Researcher: This site on Archease from an Ignavibacteria bacterium mixes aromatic side chains with both acidic and basic ones. How does an 80-residue minibinder cover the oily patches without stranding the charges?

The target sequence is MDNNTKYRFLEHTADIAVEVRGETLEELFNNSAQAWLEAVLGGDFVPYINDVKDVTLRELSSEELLVGFLSELNYLLFVHRWIPARVSGLTIEKDGDELLLIARLEGEEFSIERHSLKEEIKAVTFHNMNIVKQNNEFVTRIVFDI

The starting binder is SEERQKAFLARQFKRLLDFFRDLKENNGFGDFSGEEFDFLLSNEINNPDYLIEKFSVEELEEAVKKIQAFIIELIRLLQQ

The two are predicted to dock like this:
Amino acid sequence: MDNNTKYRFLEHTADIAVEVRGETLEELFNNSAQAWLEAVLGGDFVPYINDVKDVTLRELSSEELLVGFLSELNYLLFVHRWIPARVSGLTIEKDGDELLLIARLEGEEFSIERHSLKEEIKAVTFHNMNIVKQNNEFVTRIVFDI
Amino acid sequence: SEERQKAFLARQFKRLLDFFRDLKENNGFGDFSGEEFDFLLSNEINNPDYLIEKFSVEELEEAVKKIQAFIIELIRLLQQ
Repeated sequence: MDNNTKYRFLEHTADIAVEVRGETLEELFNNSAQAWLEAVLGGDFVPYINDVKDVTLRELSSEELLVGFLSELNYLLFVHRWIPARVSGLTIEKDGDELLLIARLEGEEFSIERHSLKEEIKAVTFHNMNIVKQNNEFVTRIVFDI
Repeated sequence: SEERQKAFLARQFKRLLDFFRDLKENNGFGDFSGEEFDFLLSNEINNPDYLIEKFSVEELEEAVKKIQAFIIELIRLLQQ
């Protein structure tokens, strides 16, 4: 399958920019997590899946939820040294005025002896973040500060 | 909205700041010098409402970027 239908990295930025797509909002979030992981570890990594962690997030908009979700992944890697290599069971549902995200993260402890970082992402930004529906799919741009 | 984005960033900054302070104290790192560190260690930034009132979204994003950069550098030093 061509990964360019899920996301593609954009060229000529001082930061990392990526355009992400998904037929559902959940797919968009999952593909965003994959883009983040590729940005951080590179496309040739094969992390082990030997641990799980659960994530629950609530925000008033899908943009805030996406920044929050990716920020949680980044926090786990760079602060707690744990690689969220795969996302399973990701759901997003309305709960009153909020959106509730629940996901299972599958991964392993980061080790510089087994893993090398391609980039050190300092922040996930709201810059150019606007989730829109086009041609029956959700699309957004994401900018990672390096 | 801009107000919600600031509230989110203030929470994110506070979480990172708390971790940074714990990392520094628990591993015997001394005081850092420089105007950026002076701001990060001031009592005023402990109040999220102050952060939301005082700073723009862009300024809060820069603050998050800076505190995370310091955390990464400290962790790198601990691994040497």

Modeller: It approaches with helices 1 and 4. The structures here are models, so every effect on binding is a prediction, not a measurement. Each step compares one binder mutation with the reference, the best design so far.

Researcher: Take R4K, in helix 1. R4 rests against target L60 and forms a salt bridge with target E64.

Modeller: The variant is predicted to bind far more weakly and has no reliable pose. Lysine keeps the positive charge, so the contacts offer no clear explanation.

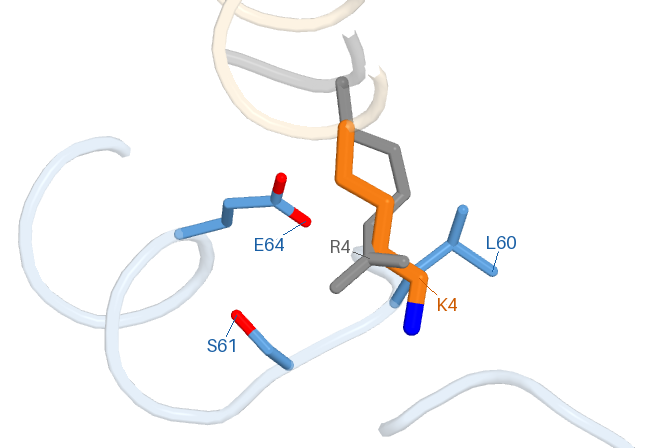
R4K near target L60, S61 and E64, with the old side chain gray, the new one orange and target residues blue. Here and below, any dashes link polar atoms that lie close in one sampled model; only those that persist from model to model count as bonds in the text.

Researcher: What about L16N? This helix 1 leucine lies against target Y75.

Modeller: That is computed to be unfavorable, and the binder's placement becomes uncertain. A small polar amide probably covers the aromatic ring less well than leucine.

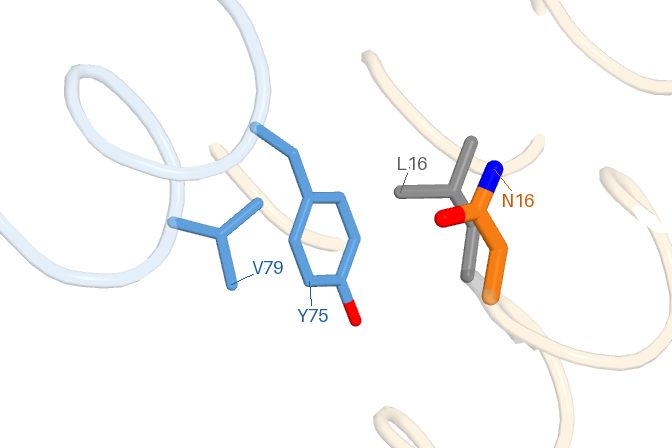
L16N beside target Y75 and V79.

Researcher: And R4H, replacing the arginine that meets target L60 and E64?

Modeller: It is predicted to be tolerated, with no real gain. H4 keeps the L60 contact but loses the salt bridge, while binder Q5 gains a backbone hydrogen bond with E64. The bridge seems dispensable.

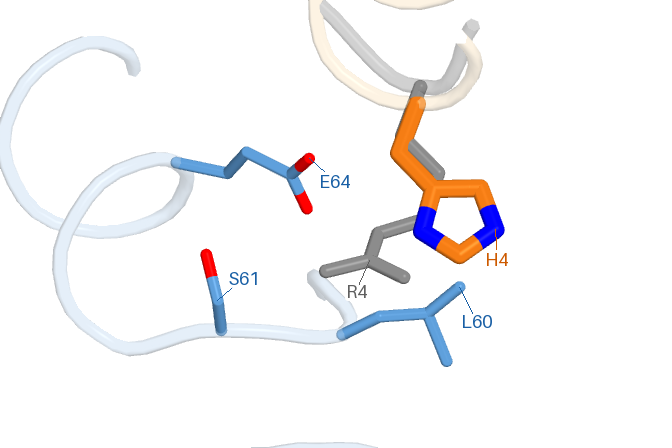
R4H with target L60, S61 and E64.

Researcher: In helix 4, I72 sits against target F78, E120 and K122. What does I72W do?

Modeller: Predicted binding hardly changes. Tryptophan touches the same residues, but the pose shifts. Binder R4 loses its contacts, while binder F8, R11 and R15 gain contacts with target E64, L60 and E59, respectively. These may cancel out, and the reference stays.

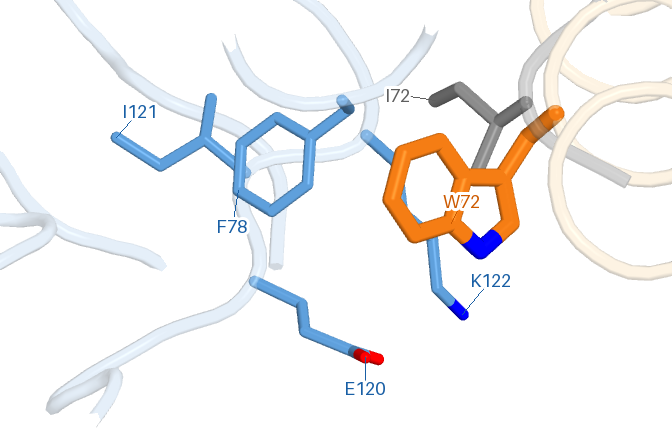
I72W near target F78, E120, I121 and K122, with the old binder laid onto the new pose.

Researcher: R15, in helix 1, pairs with target E72 and leans on target Y75. How does R15A fare?

Modeller: It is computed to be strongly unfavorable, with no dependable pose. Alanine has neither charge nor reach, so it presumably gives up both interactions.

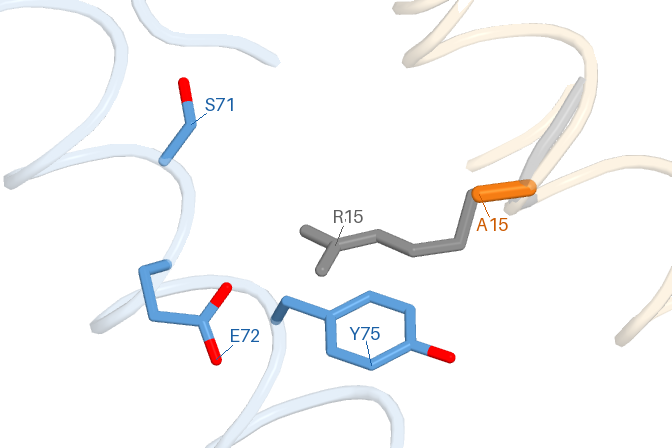
R15A near target S71, E72 and Y75, with the variant laid onto the earlier design's pose.

Researcher: Consider Q68D, in helix 4. Q68 hydrogen-bonds to the backbone of target I121 and touches target K122.

Modeller: The mutation is predicted to be very damaging, and the docking is uncertain. Aspartate is shorter and cannot donate a hydrogen bond, so it may leave a poorly paired charge against the target's backbone.

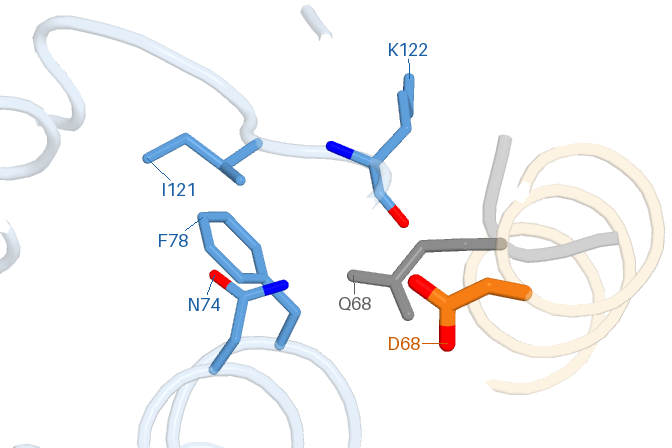
Q68D among target N74, F78, I121 and K122.

Researcher: Near the end of helix 4, Q79 only grazes target R81 and I112. What happens with Q79D?

Modeller: This variant is predicted to bind more tightly and becomes the reference. D79 forms a salt bridge with R81 and touches target E113. The new charge pair likely accounts for the gain, even though binder Q68 loses its hydrogen bond to target I121.

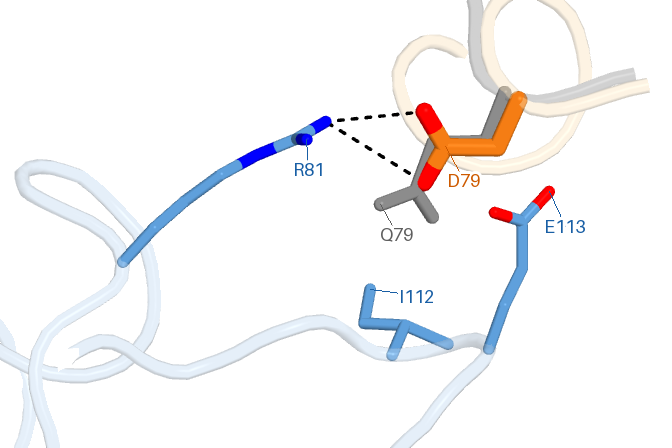
Q79D with target R81, I112 and E113.

Researcher: A69, also in helix 4, touches target K122. What about A69E?

Modeller: It is computed to be about neutral and is not kept. E69 touches K122 without forming a salt bridge, so a nearby opposite charge is apparently not enough.

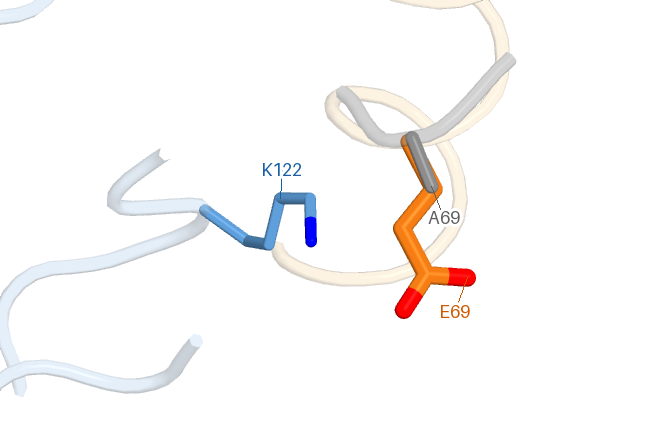
A69E beside target K122.

Researcher: E61, in helix 4, contacts target T125 and hydrogen-bonds to the backbone of target F126. How about E61I?

Modeller: Much weaker binding is predicted. I61 still touches T125, but the hydrogen bond goes, as does binder L9's contact with F126. Binder Q68 regains its bond to target I121 and binder I75 meets target R81, without making up the loss. This spot probably needs a polar group.

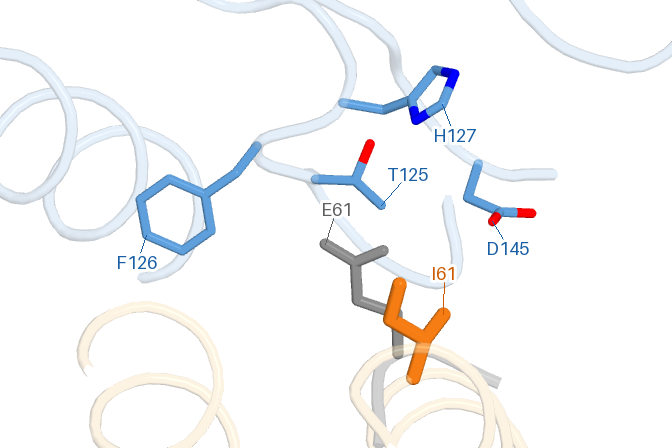
E61I near target T125, F126, H127 and D145.

Researcher: Back at the leucine against target Y75, what does L16H give?

Modeller: It is computed to be highly unfavorable, with no trustworthy pose. Histidine offers a ring, but a polar one, which may be a poor substitute for leucine's hydrocarbon.

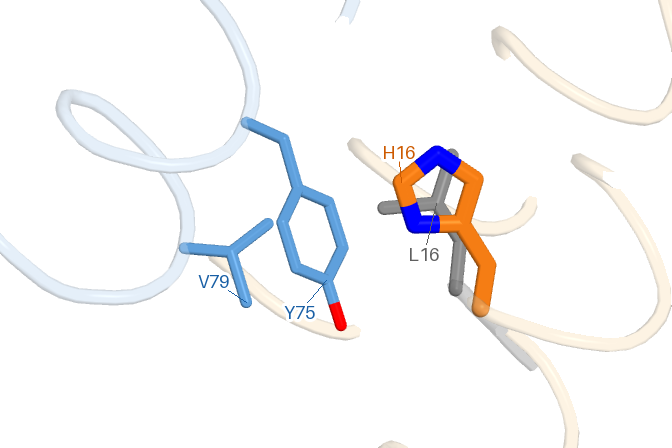
L16H with target Y75 and V79.

Researcher: Q5, in helix 1, lies against target F126. And Q5L?

Modeller: Leucine there is predicted to be severely damaging, and the pose is unresolved. It would ordinarily suit a phenyl ring, so the contacts don't account for this.

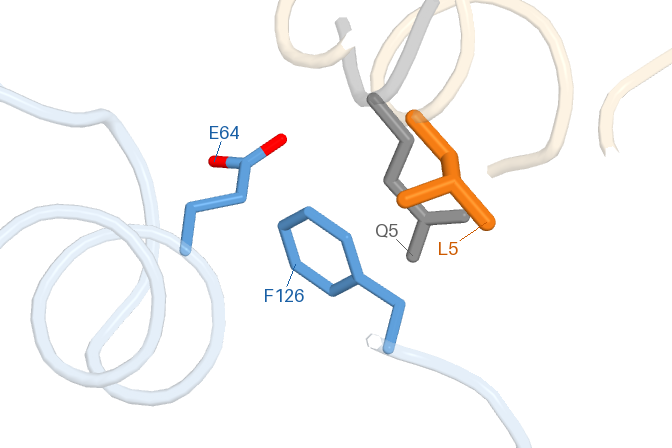
Q5L near target E64 and F126.

Researcher: What if L16K puts lysine where leucine meets target Y75?

Modeller: The binder is predicted to bind far more weakly, again without a clear placement. Asparagine, histidine and lysine all lose ground, which suggests this position needs a nonpolar side chain.

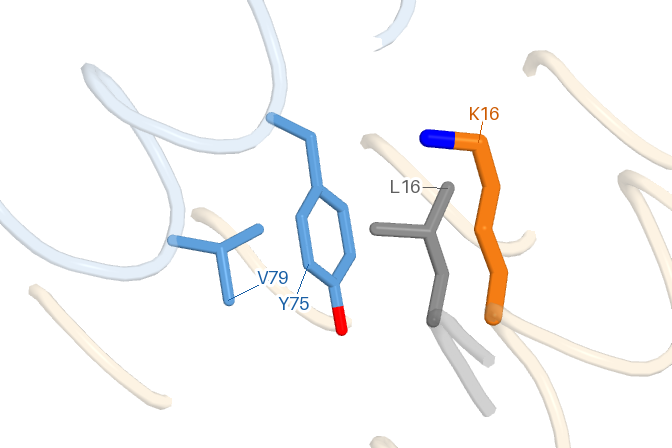
L16K next to target Y75 and V79.

Researcher: How does E61W compare, replacing the glutamate at target T125 and the F126 backbone?

Modeller: It is computed to be very unfavorable, and no pose is convincing. Like isoleucine, tryptophan lacks glutamate's hydrogen-bond acceptors, and its bulk may also crowd the loop.

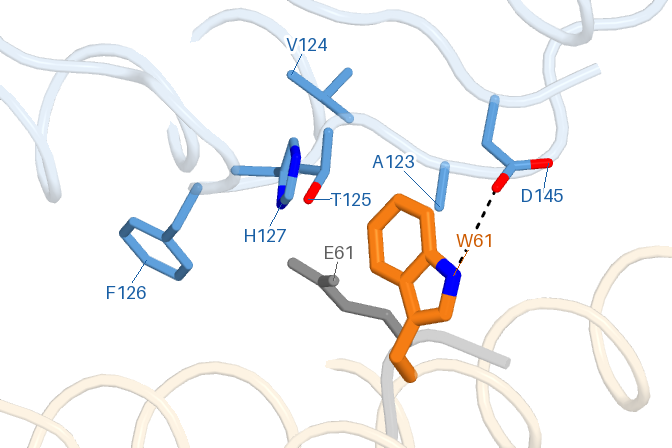
E61W among target A123, V124, T125, F126, H127 and D145.

Researcher: Q5N shortens the glutamine that touches target F126. What follows?

Modeller: It is predicted to be heavily damaging, with the binding mode in doubt. Since leucine also fares badly, both glutamine's reach and its amide may matter.

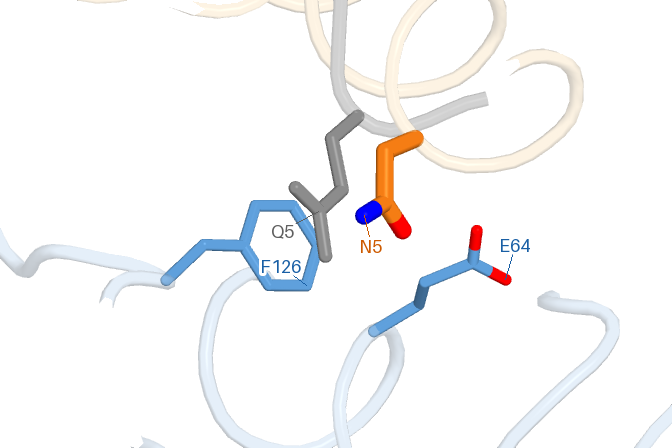
Q5N with target E64 and F126.

Researcher: In the current reference, helix 4's I75 just brushes target F78, R81 and I112. What does I75E do?

Modeller: It is predicted to be advantageous, so the reference now carries Q79D and I75E. E75 forms a salt bridge with R81, joining binder D79 a helical turn away. Arginine can engage several carboxylates, and the loosely packed isoleucine probably contributed little.

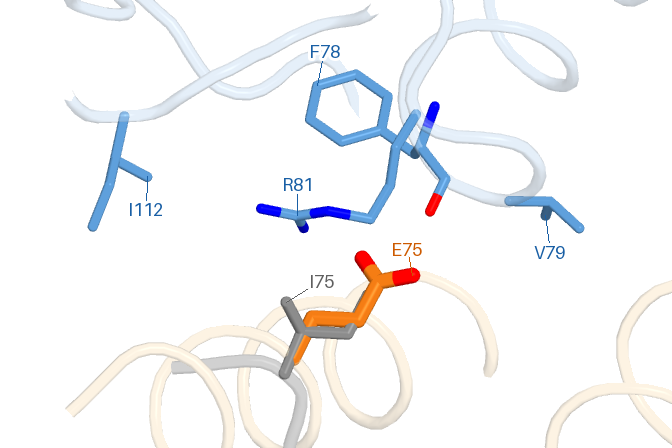
I75E near target F78, V79, R81 and I112.

Researcher: And R4N, at the arginine touching target L60 and E64?

Modeller: Computed binding is essentially level, so arginine stays. N4 touches E64 without a salt bridge and leaves L60. As with histidine, a positive charge appears optional, which leaves the lysine result unexplained.

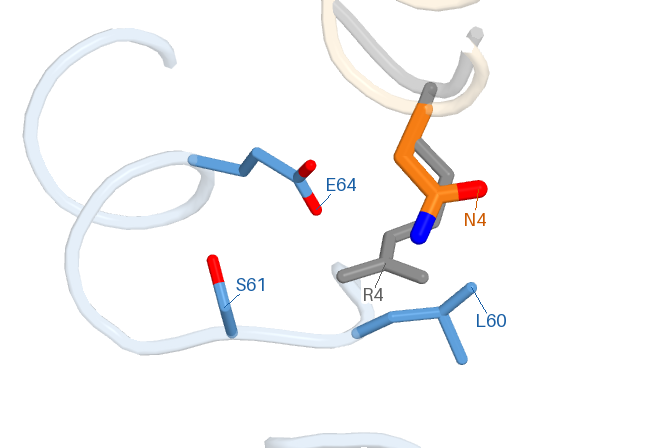
R4N beside target L60, S61 and E64.

Researcher: L9, in helix 1, rests on target F126. What about L9Y?

Modeller: Tighter binding is predicted, and this becomes the reference. Y9 keeps the packing and adds a hydrogen bond to the F126 backbone. Binder E61 gives up its own bond there, meets target H127 and lies near the like charge of target D145. Tyrosine probably helps by supplying packing and a polar contact together.

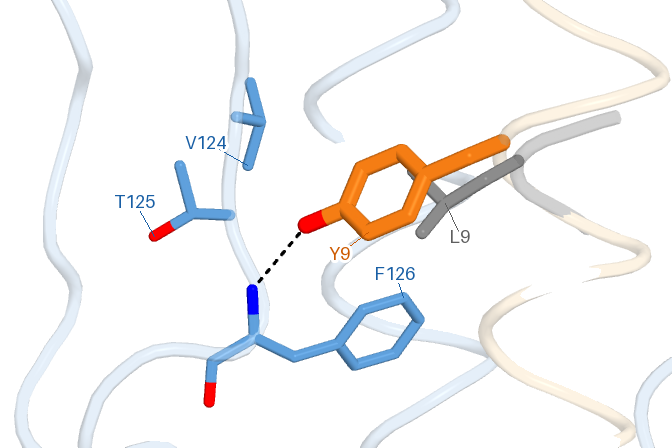
L9Y with target V124, T125 and F126.

Researcher: E75 now pairs with target R81. How does E75N fare?

Modeller: It is predicted to be tolerated, without improving on the reference. N75 trades the salt bridge for packing on R81 and a hydrogen bond to the backbone of target F78, while binder I72 loses contact with target K122. A neutral polar contact can apparently stand in for the charge pair.

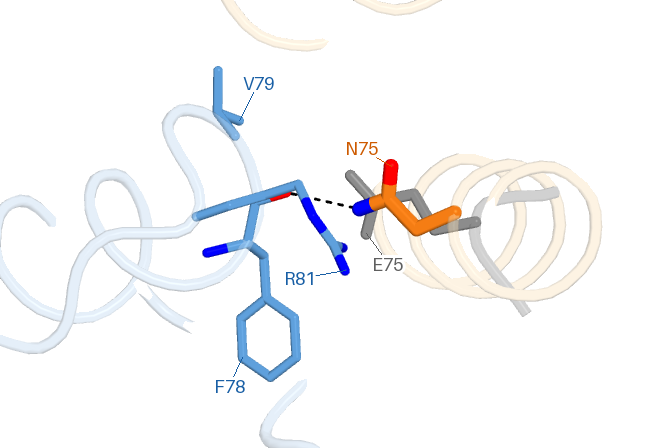
E75N near target F78, V79 and R81.

Researcher: Which design comes out best overall?

Modeller: The one carrying L9Y, I75E and Q79D. It is predicted to bind far more tightly than the start, with a confidently modelled interface.

Its sequence is SEERQKAFYARQFKRLLDFFRDLKENNGFGDFSGEEFDFLLSNEINNPDYLIEKFSVEELEEAVKKIQAFIIELERLLDQ

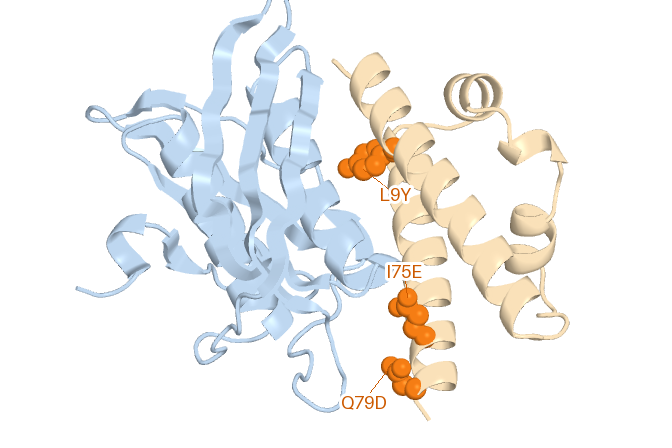
The final complex, with the target pale blue, the binder pale orange and side chains that differ from the start as orange spheres.

Researcher: So what does this target want from a binder?

Modeller: In helix 1, the predictions favor glutamine at 5 and tyrosine at 9 around target F126, arginine at 15 for target E72 and Y75, and nonpolar leucine at 16 against Y75. Binder F8, R11 and F19 also make contacts, but are untested.

In helix 4, they favor glutamate at 61, which ends up hydrogen-bonded to target H127, and glutamine at 68 beside target K122. Target R81 is best met by aspartate at 79 and either glutamate or asparagine at 75. Binder positions 4, 69 and 72 allow some variation without predicted gain.

The predictions argue against polar residues at binder position 16, hydrophobic ones at 61, alanine at 15 and aspartate at 68. They also caution against assuming that similar side chains are interchangeable, as R4K and Q5N show.